# Designing a minibinder against a sigma-70 family factor

This site on a sigma-70 family RNA polymerase sigma factor from Actinomycetota posed a problem of mixed chemistry. Hydrophobic side chains lay among arginines and scattered acidic residues, so a binder had to cover nonpolar surface while accommodating charged groups that are costly to remove from water.

Target sequence, possibly one domain of the protein: MSTPQPDRERRFRTLHDDTYVDVLRFAQRRVHPSHAEDVVADAFLVAWRRLDQVPRKPDDARAWLFGIARHCLLNAQRGLKRHDALAVRIAETAPAVAAGPAEDEGVVRRLELAAAWHALSPAEQETLALCVFDDLTSAQAARVLGITAAAFRIRLLRARRALRRRLEPAPTPPVPAPAPTRLEARS

Starting minibinder, 65 residues: MNEDLKKIYEEFAELYKAGAGPEDFNQALLFAFIFKLRQEDDDEEARRLYRRIQKLYRKIMRKPR

Here is the predicted structure of the unmutated complex.
Amino acid sequence: MSTPQPDRERRFRTLHDDTYVDVLRFAQRRVHPSHAEDVVADAFLVAWRRLDQVPRKPDDARAWLFGIARHCLLNAQRGLKRHDALAVRIAETAPAVAAGPAEDEGVVRRLELAAAWHALSPAEQETLALCVFDDLTSAQAARVLGITAAAFRIRLLRARRALRRRLEPAPTPPVPAPAPTRLEARS
Amino acid sequence: MNEDLKKIYEEFAELYKAGAGPEDFNQALLFAFIFKLRQEDDDEEARRLYRRIQKLYRKIMRKPR
Repeated sequence: MSTPQPDRERRFRTLHDDTYVDVLRFAQRRVHPSHAEDVVADAFLVAWRRLDQVPRKPDDARAWLFGIARHCLLNAQRGLKRHDALAVRIAETAPAVAAGPAEDEGVVRRLELAAAWHALSPAEQETLALCVFDDLTSAQAARVLGITAAAFRIRLLRARRALRRRLEPAPTPPVPAPAPTRLEARS
Repeated sequence: MNEDLKKIYEEFAELYKAGAGPEDFNQALLFAFIFKLRQEDDDEEARRLYRRIQKLYRKIMRKPR
């Protein structure tokens, strides 16, 4: 058993060292880079004040910090409220991409993906980002958003469908409409 | 189709060597996610490959560049 103050400081330092870069990347995807470090600093000030609430498991502590950072991001943006969605930025230019059949075709696909992403609503972007980029379970993402896990899974299904639809060249012929509610796409 | 996921996994090393920024890795991971969505739900290999790609992404993004 350690004294309360040295144990608390050690616990915070460990949490901070383990999660700082994850929280920075979370903020950088949601706010201009010049503001991201301020959001991270604010998030860790809140985390210090609420350290007795930090989950014991590292991935749950990480998700808990994302919830705090999200709240800080909402507060930093004028006019946003707790229930609003935070848009998520991916690259605006045509970067080098890991997958592509040929250079020219790969560049076109990257531009199409960027355009499809930007066409998504902020809510759709945020839902996908929590799953894809932030690597959260549905339960963890739901806690970040303040909704149930079942509600998050429904939002995720819809967001996946919206993104896939924007990347498809055309709908199926006018026989019964496709049922894009399942992940059974083949290519 | 799982070949597309394998290509993306291999391309992470090339992106890292090229000094690619976070946004390049974000786009690559999103492509992998879309390829996984196109597979059947019971395609265990696709799920395993996607999880490996996502874990690699998380490790790379934790490193300052």

The binder met the target mainly through its second and third helices. All structures and outcomes here were predicted by computation, and none came from an experiment. Each round applied substitutions to the current lead, the best design up to that point, and was compared with it.

## Round 1: A13K/F33H

A13K/F33H ranked better and became the current lead. On binder helix 2, F33 had rested against target L128, V132 and R160. Histidine gave up L128, kept V132 and hydrogen-bonded to R160, plausibly suiting this partly polar spot. Position 13, on helix 1, had no stable target contact before or after, but neither substitution was tested alone here.

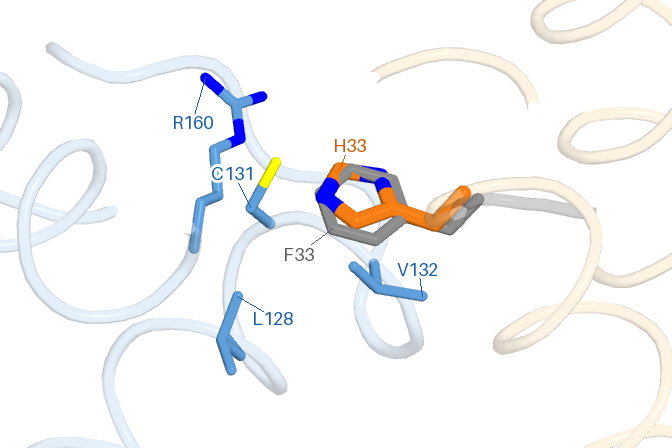
F33H is shown with the old side chain in gray, the new one in orange, and target L128, C131, V132 and R160 in blue. The close-ups each come from a single predicted structure, whose polar contacts are dashed; the description keeps to bonds found in a majority of the models.

## Round 2: E11G

E11G ranked far worse. The helix 1 glutamate had made no persistent target contact, and glycine only grazed target V97. These contacts did not explain the drop, although glycine's flexibility may have destabilized the helix.

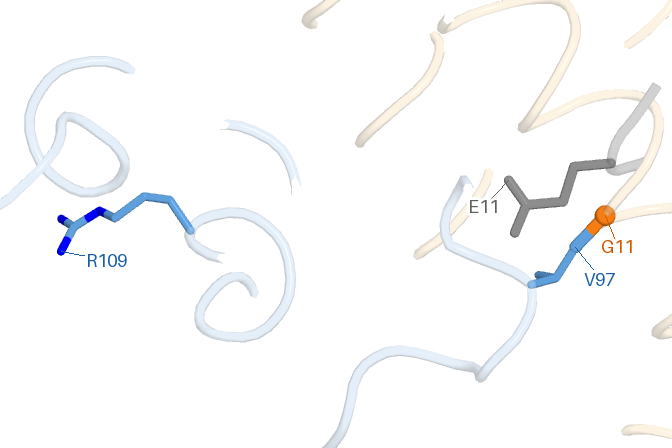
E11G is shown with target V97 and R109.

## Round 3: N26R

With N26R, the design ranked far worse. On helix 2, N26 had lain against target F133. Arginine kept that contact but pressed against target R29, suggesting charge repulsion. Binder R58 also lost its salt bridge to target D59.

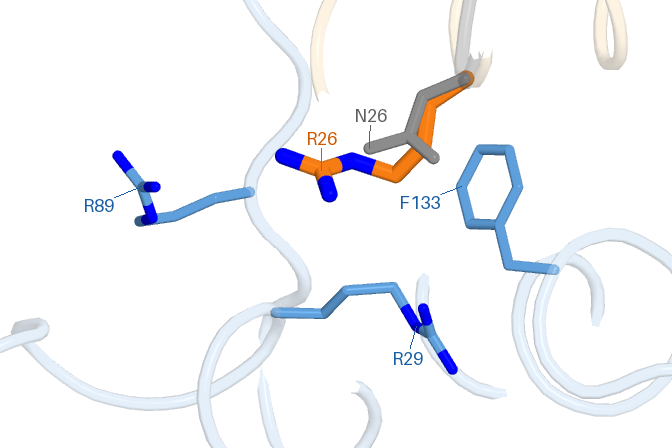
N26R appears with target R29, R89 and F133.

## Round 4: N26E

N26E also ranked far worse. Glutamate retained target F133, reached I90 and hydrogen-bonded to the A91 backbone. However, binder E23 lost its salt bridge to target R89, and binder I34 left target L167. The local gains may have come at the expense of the wider fit.

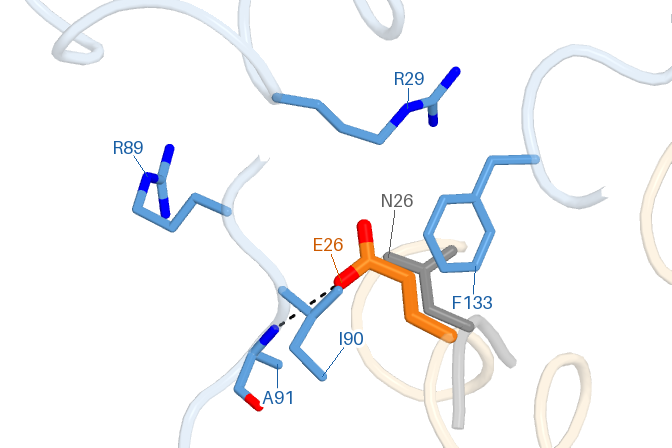
N26E appears with target R89, I90, A91 and F133.

## Round 5: N26F/H33I

The pair N26F/H33I ranked far worse. Binder N26 had touched target F133, and binder H33 had engaged target V132 and R160. The variant could not be placed reliably, so its contacts offered no explanation.

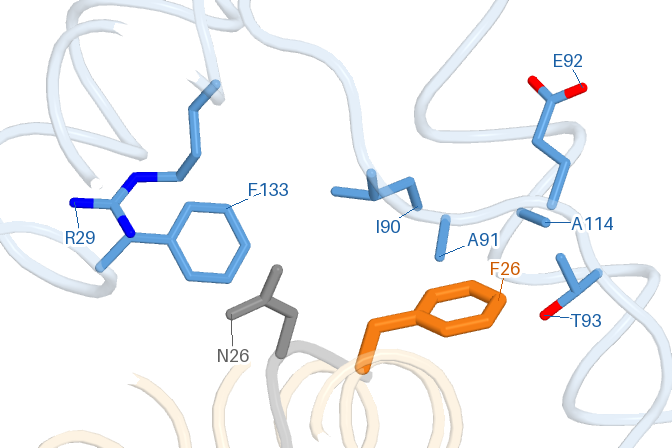
N26F is drawn with target residues including R29, I90 and F133.

## Round 6: L37W/R58H

L37W/R58H ranked about the same and was not kept. On helix 2, tryptophan preserved leucine's contact with target R160 but not R164. On helix 3, histidine merely lay against target D135, whereas arginine had formed salt bridges to D59 and D135. Either those bridges contributed little or the substitutions offset each other.

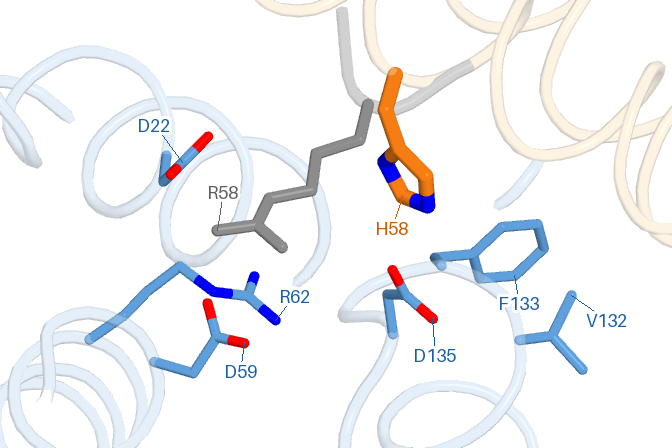
R58H is shown with target residues including D59, R62 and D135.

## Round 7: N26I/F31W

The design carrying N26I/F31W ranked far worse. The original helix 2 residues had contacted target F133 and target R109 and L113, respectively, but the new binding geometry was uncertain. Neither substitution could be blamed alone, although every replacement of N26 had accompanied a large drop.

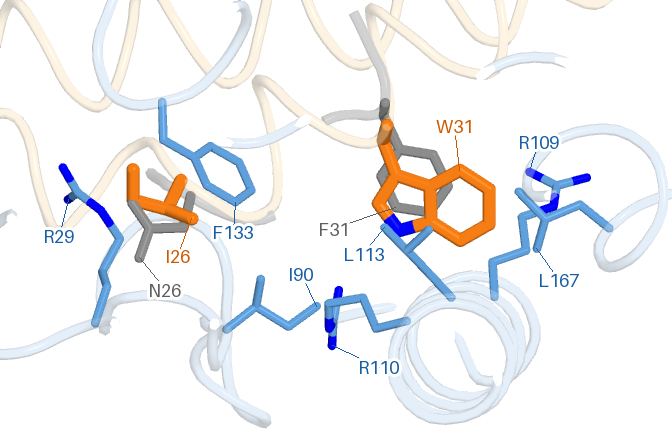
N26I/F31W appears with target residues including I90, R109, L113 and F133.

## Round 8: Q27L

Q27L ranked better and was carried forward. The helix 2 glutamine had hydrogen-bonded to target R110 and the A91 backbone. Leucine instead nestled against target R110, L113 and A114, suggesting that nonpolar packing was worth more here. Binder N26 also gained a hydrogen bond to the target I90 backbone, while binder E23 lost its bridge to target R89.

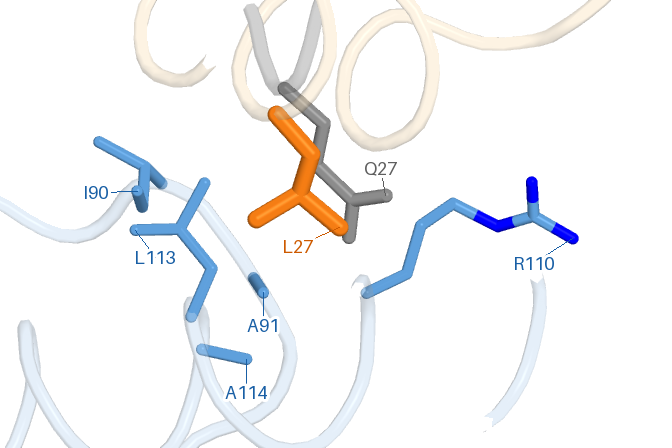
Q27L is drawn with target A91, R110, L113 and A114.

## Round 9: F31E

F31E ranked better, giving a new current lead. Like phenylalanine, glutamate at this helix 2 position lay against target R109 and L113, but it added salt bridges to R109 and R110. Its methylene groups apparently preserved enough packing while its carboxylate complemented the arginines.

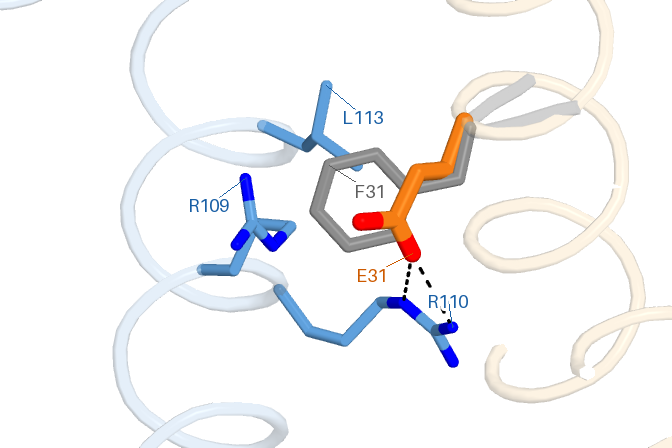
F31E is shown with target R109, R110 and L113.

## Round 10: H33F

The reversion H33F left the ranking essentially unchanged, so histidine stayed. Phenylalanine recovered target L128 and traded the R160 hydrogen bond for packing, while binder L30 lost target L163. Either ring seemed acceptable in this background, which cautioned against crediting round 1 to histidine alone.

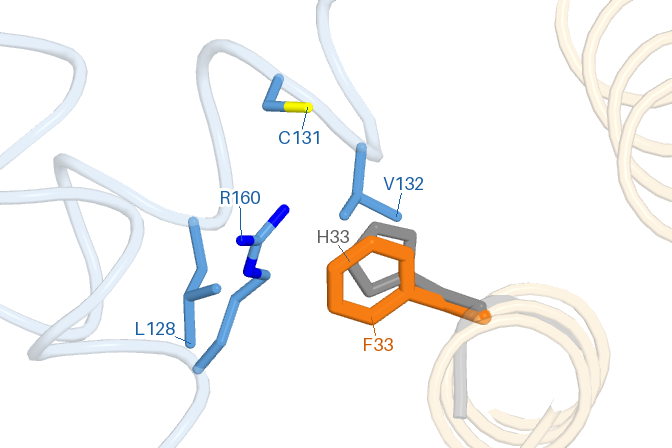
H33F appears with target L128, C131, V132 and R160.

## Round 11: K63Q

K63Q ranked about level with the current lead and was not adopted. In the binder's terminal loop, K63 had made a backbone hydrogen bond to target R25, which glutamine only brushed. That bond appeared dispensable.

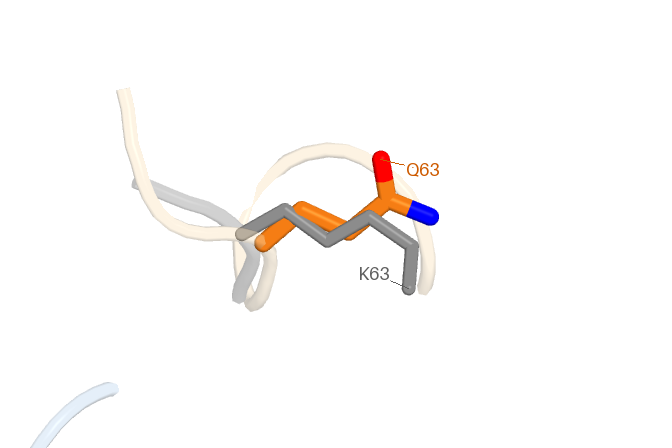
K63Q is shown with no target residue near enough to draw.

## Round 12: P64M

P64M made no appreciable difference to the ranking and was set aside. The loop proline had scarcely reached target R25, whereas methionine made a backbone hydrogen bond to it. Binder N26 lost its bond to the target I90 backbone, possibly cancelling any benefit.

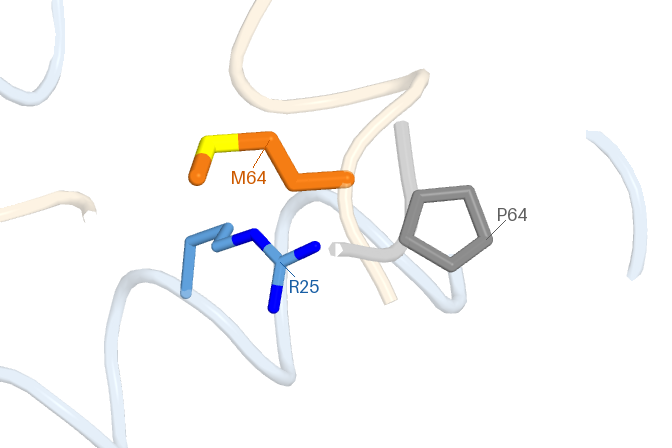
P64M is drawn with target R25.

## Round 13: E14R/Q39F

Together, E14R/Q39F ranked worse. Neither position, on helix 1 and in a loop respectively, held a lasting target contact before or after, leaving the result unexplained. Added positive charge may have been unfavorable against an arginine-rich site.

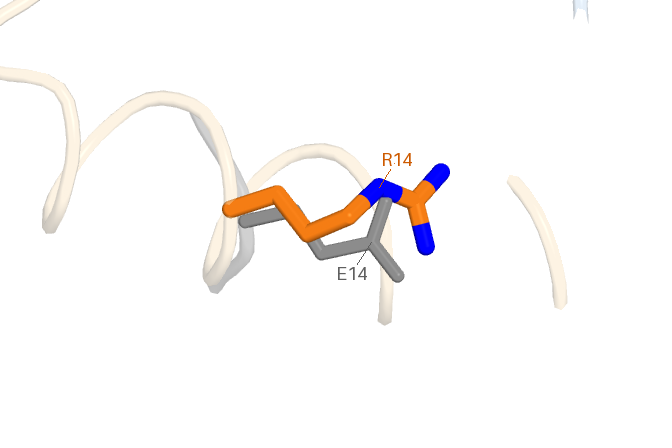
E14R appears with no target residue close enough to include.

## Round 14: H33F/R65P

H33F/R65P ranked about the same, and the current lead stood. Phenylalanine again covered target L128, V132 and R160 without histidine's hydrogen bond. At the binder's terminus, proline touched target L24 where arginine had lacked a stable partner, with no evident net benefit.

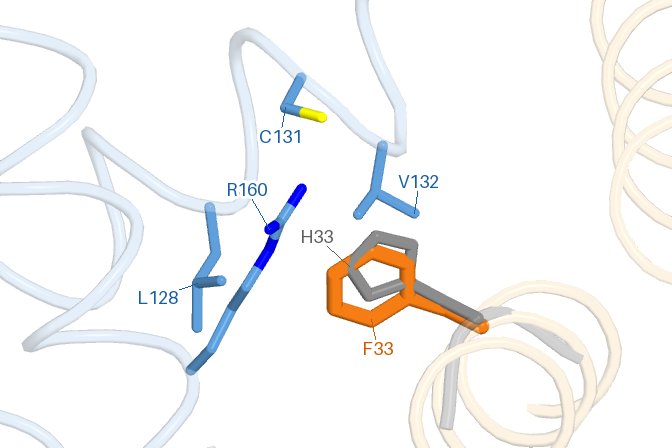
H33F is shown with target L128, C131, V132 and R160.

## Round 15: Y57M

Y57M ranked far worse. On helix 3, tyrosine had hydrogen-bonded to target R29 and leaned on F133, and methionine sustained neither contact. Binder Q54 also lost its bonds to the target C131 and V132 backbone. Tyrosine's rigid ring and hydroxyl probably helped organize this region.

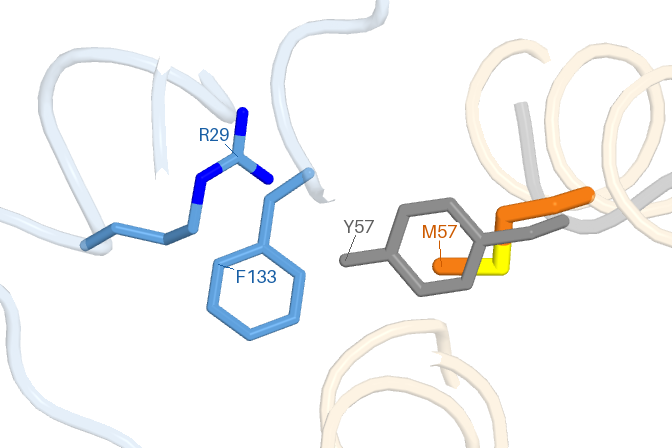
Y57M is drawn with target R29 and F133.

## Round 16: Q54M

With Q54M, the design ranked worse. Methionine on helix 3 still touched target D135 but lost glutamine's hydrogen bonds to the C131 and V132 backbone. Since the side chains are similar in size, the missing amide was the likely cause.

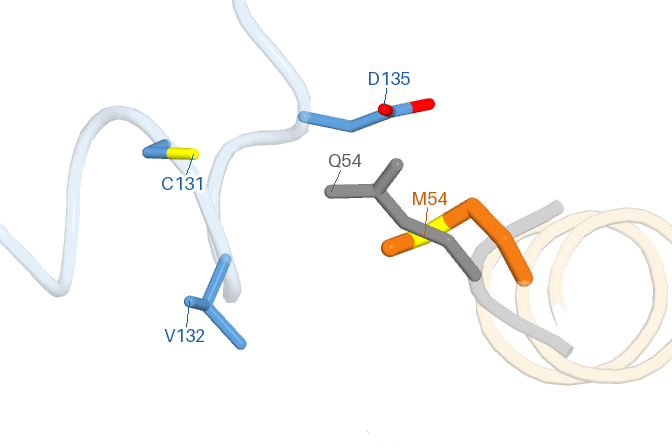
Q54M appears with target C131, V132 and D135.

## Round 17: L29M

L29M ranked worse. The helix 2 leucine had fitted against target V132 and F133, while methionine retained only F133. A branched side chain seemed to fill this space better than a flexible, linear one.

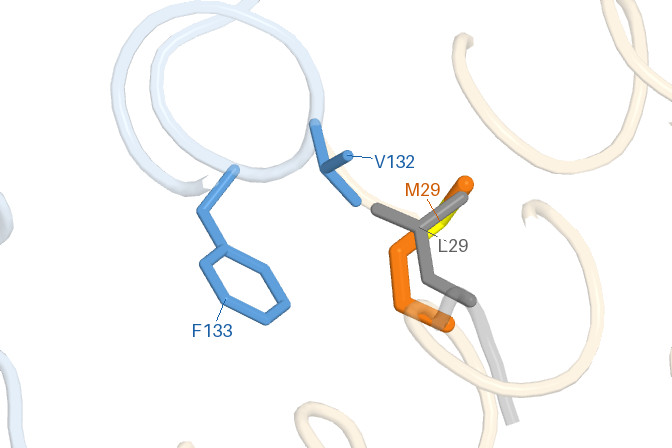
L29M is shown with target V132 and F133.

## The final design: A13K/Q27L/F31E/F33H

The best design overall came from round 9. It ranked far better than the start, and its interface was predicted with confidence.

Final sequence: MNEDLKKIYEEFKELYKAGAGPEDFNLALLEAHIFKLRQEDDDEEARRLYRRIQKLYRKIMRKPR

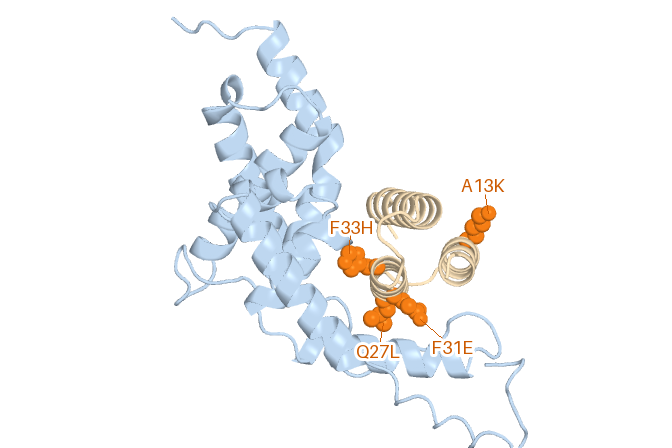
The final complex is shown with the target in pale blue, the binder in pale orange and the A13K/Q27L/F31E/F33H side chains as orange spheres.

## What this target wants from a binder

On binder helix 2, the predictions favored leucine at position 27 against target L113 and A114, leucine at 29 against target V132 and F133, and glutamate at 31 beside target R109 and R110. Position 26 was best left as a small, neutral asparagine, while 33 accepted histidine or phenylalanine. Binder L30 and I34 covered the nonpolar patch around target L163, though neither was varied.

On helix 3, the predictions favored glutamine at 54 for bonding to the target backbone and tyrosine at 57 for engaging target R29 and F133. The terminal loop tolerated the substitutions tried.

For predicted binding, the changes to avoid were charge or, less certainly, hydrophobic bulk at binder position 26, methionine at 29, 54 or 57, and the pair E14R/Q39F. Glycine was also disfavored in place of binder E11, which had no stable partner when tested but formed a salt bridge to target R110 in the final model.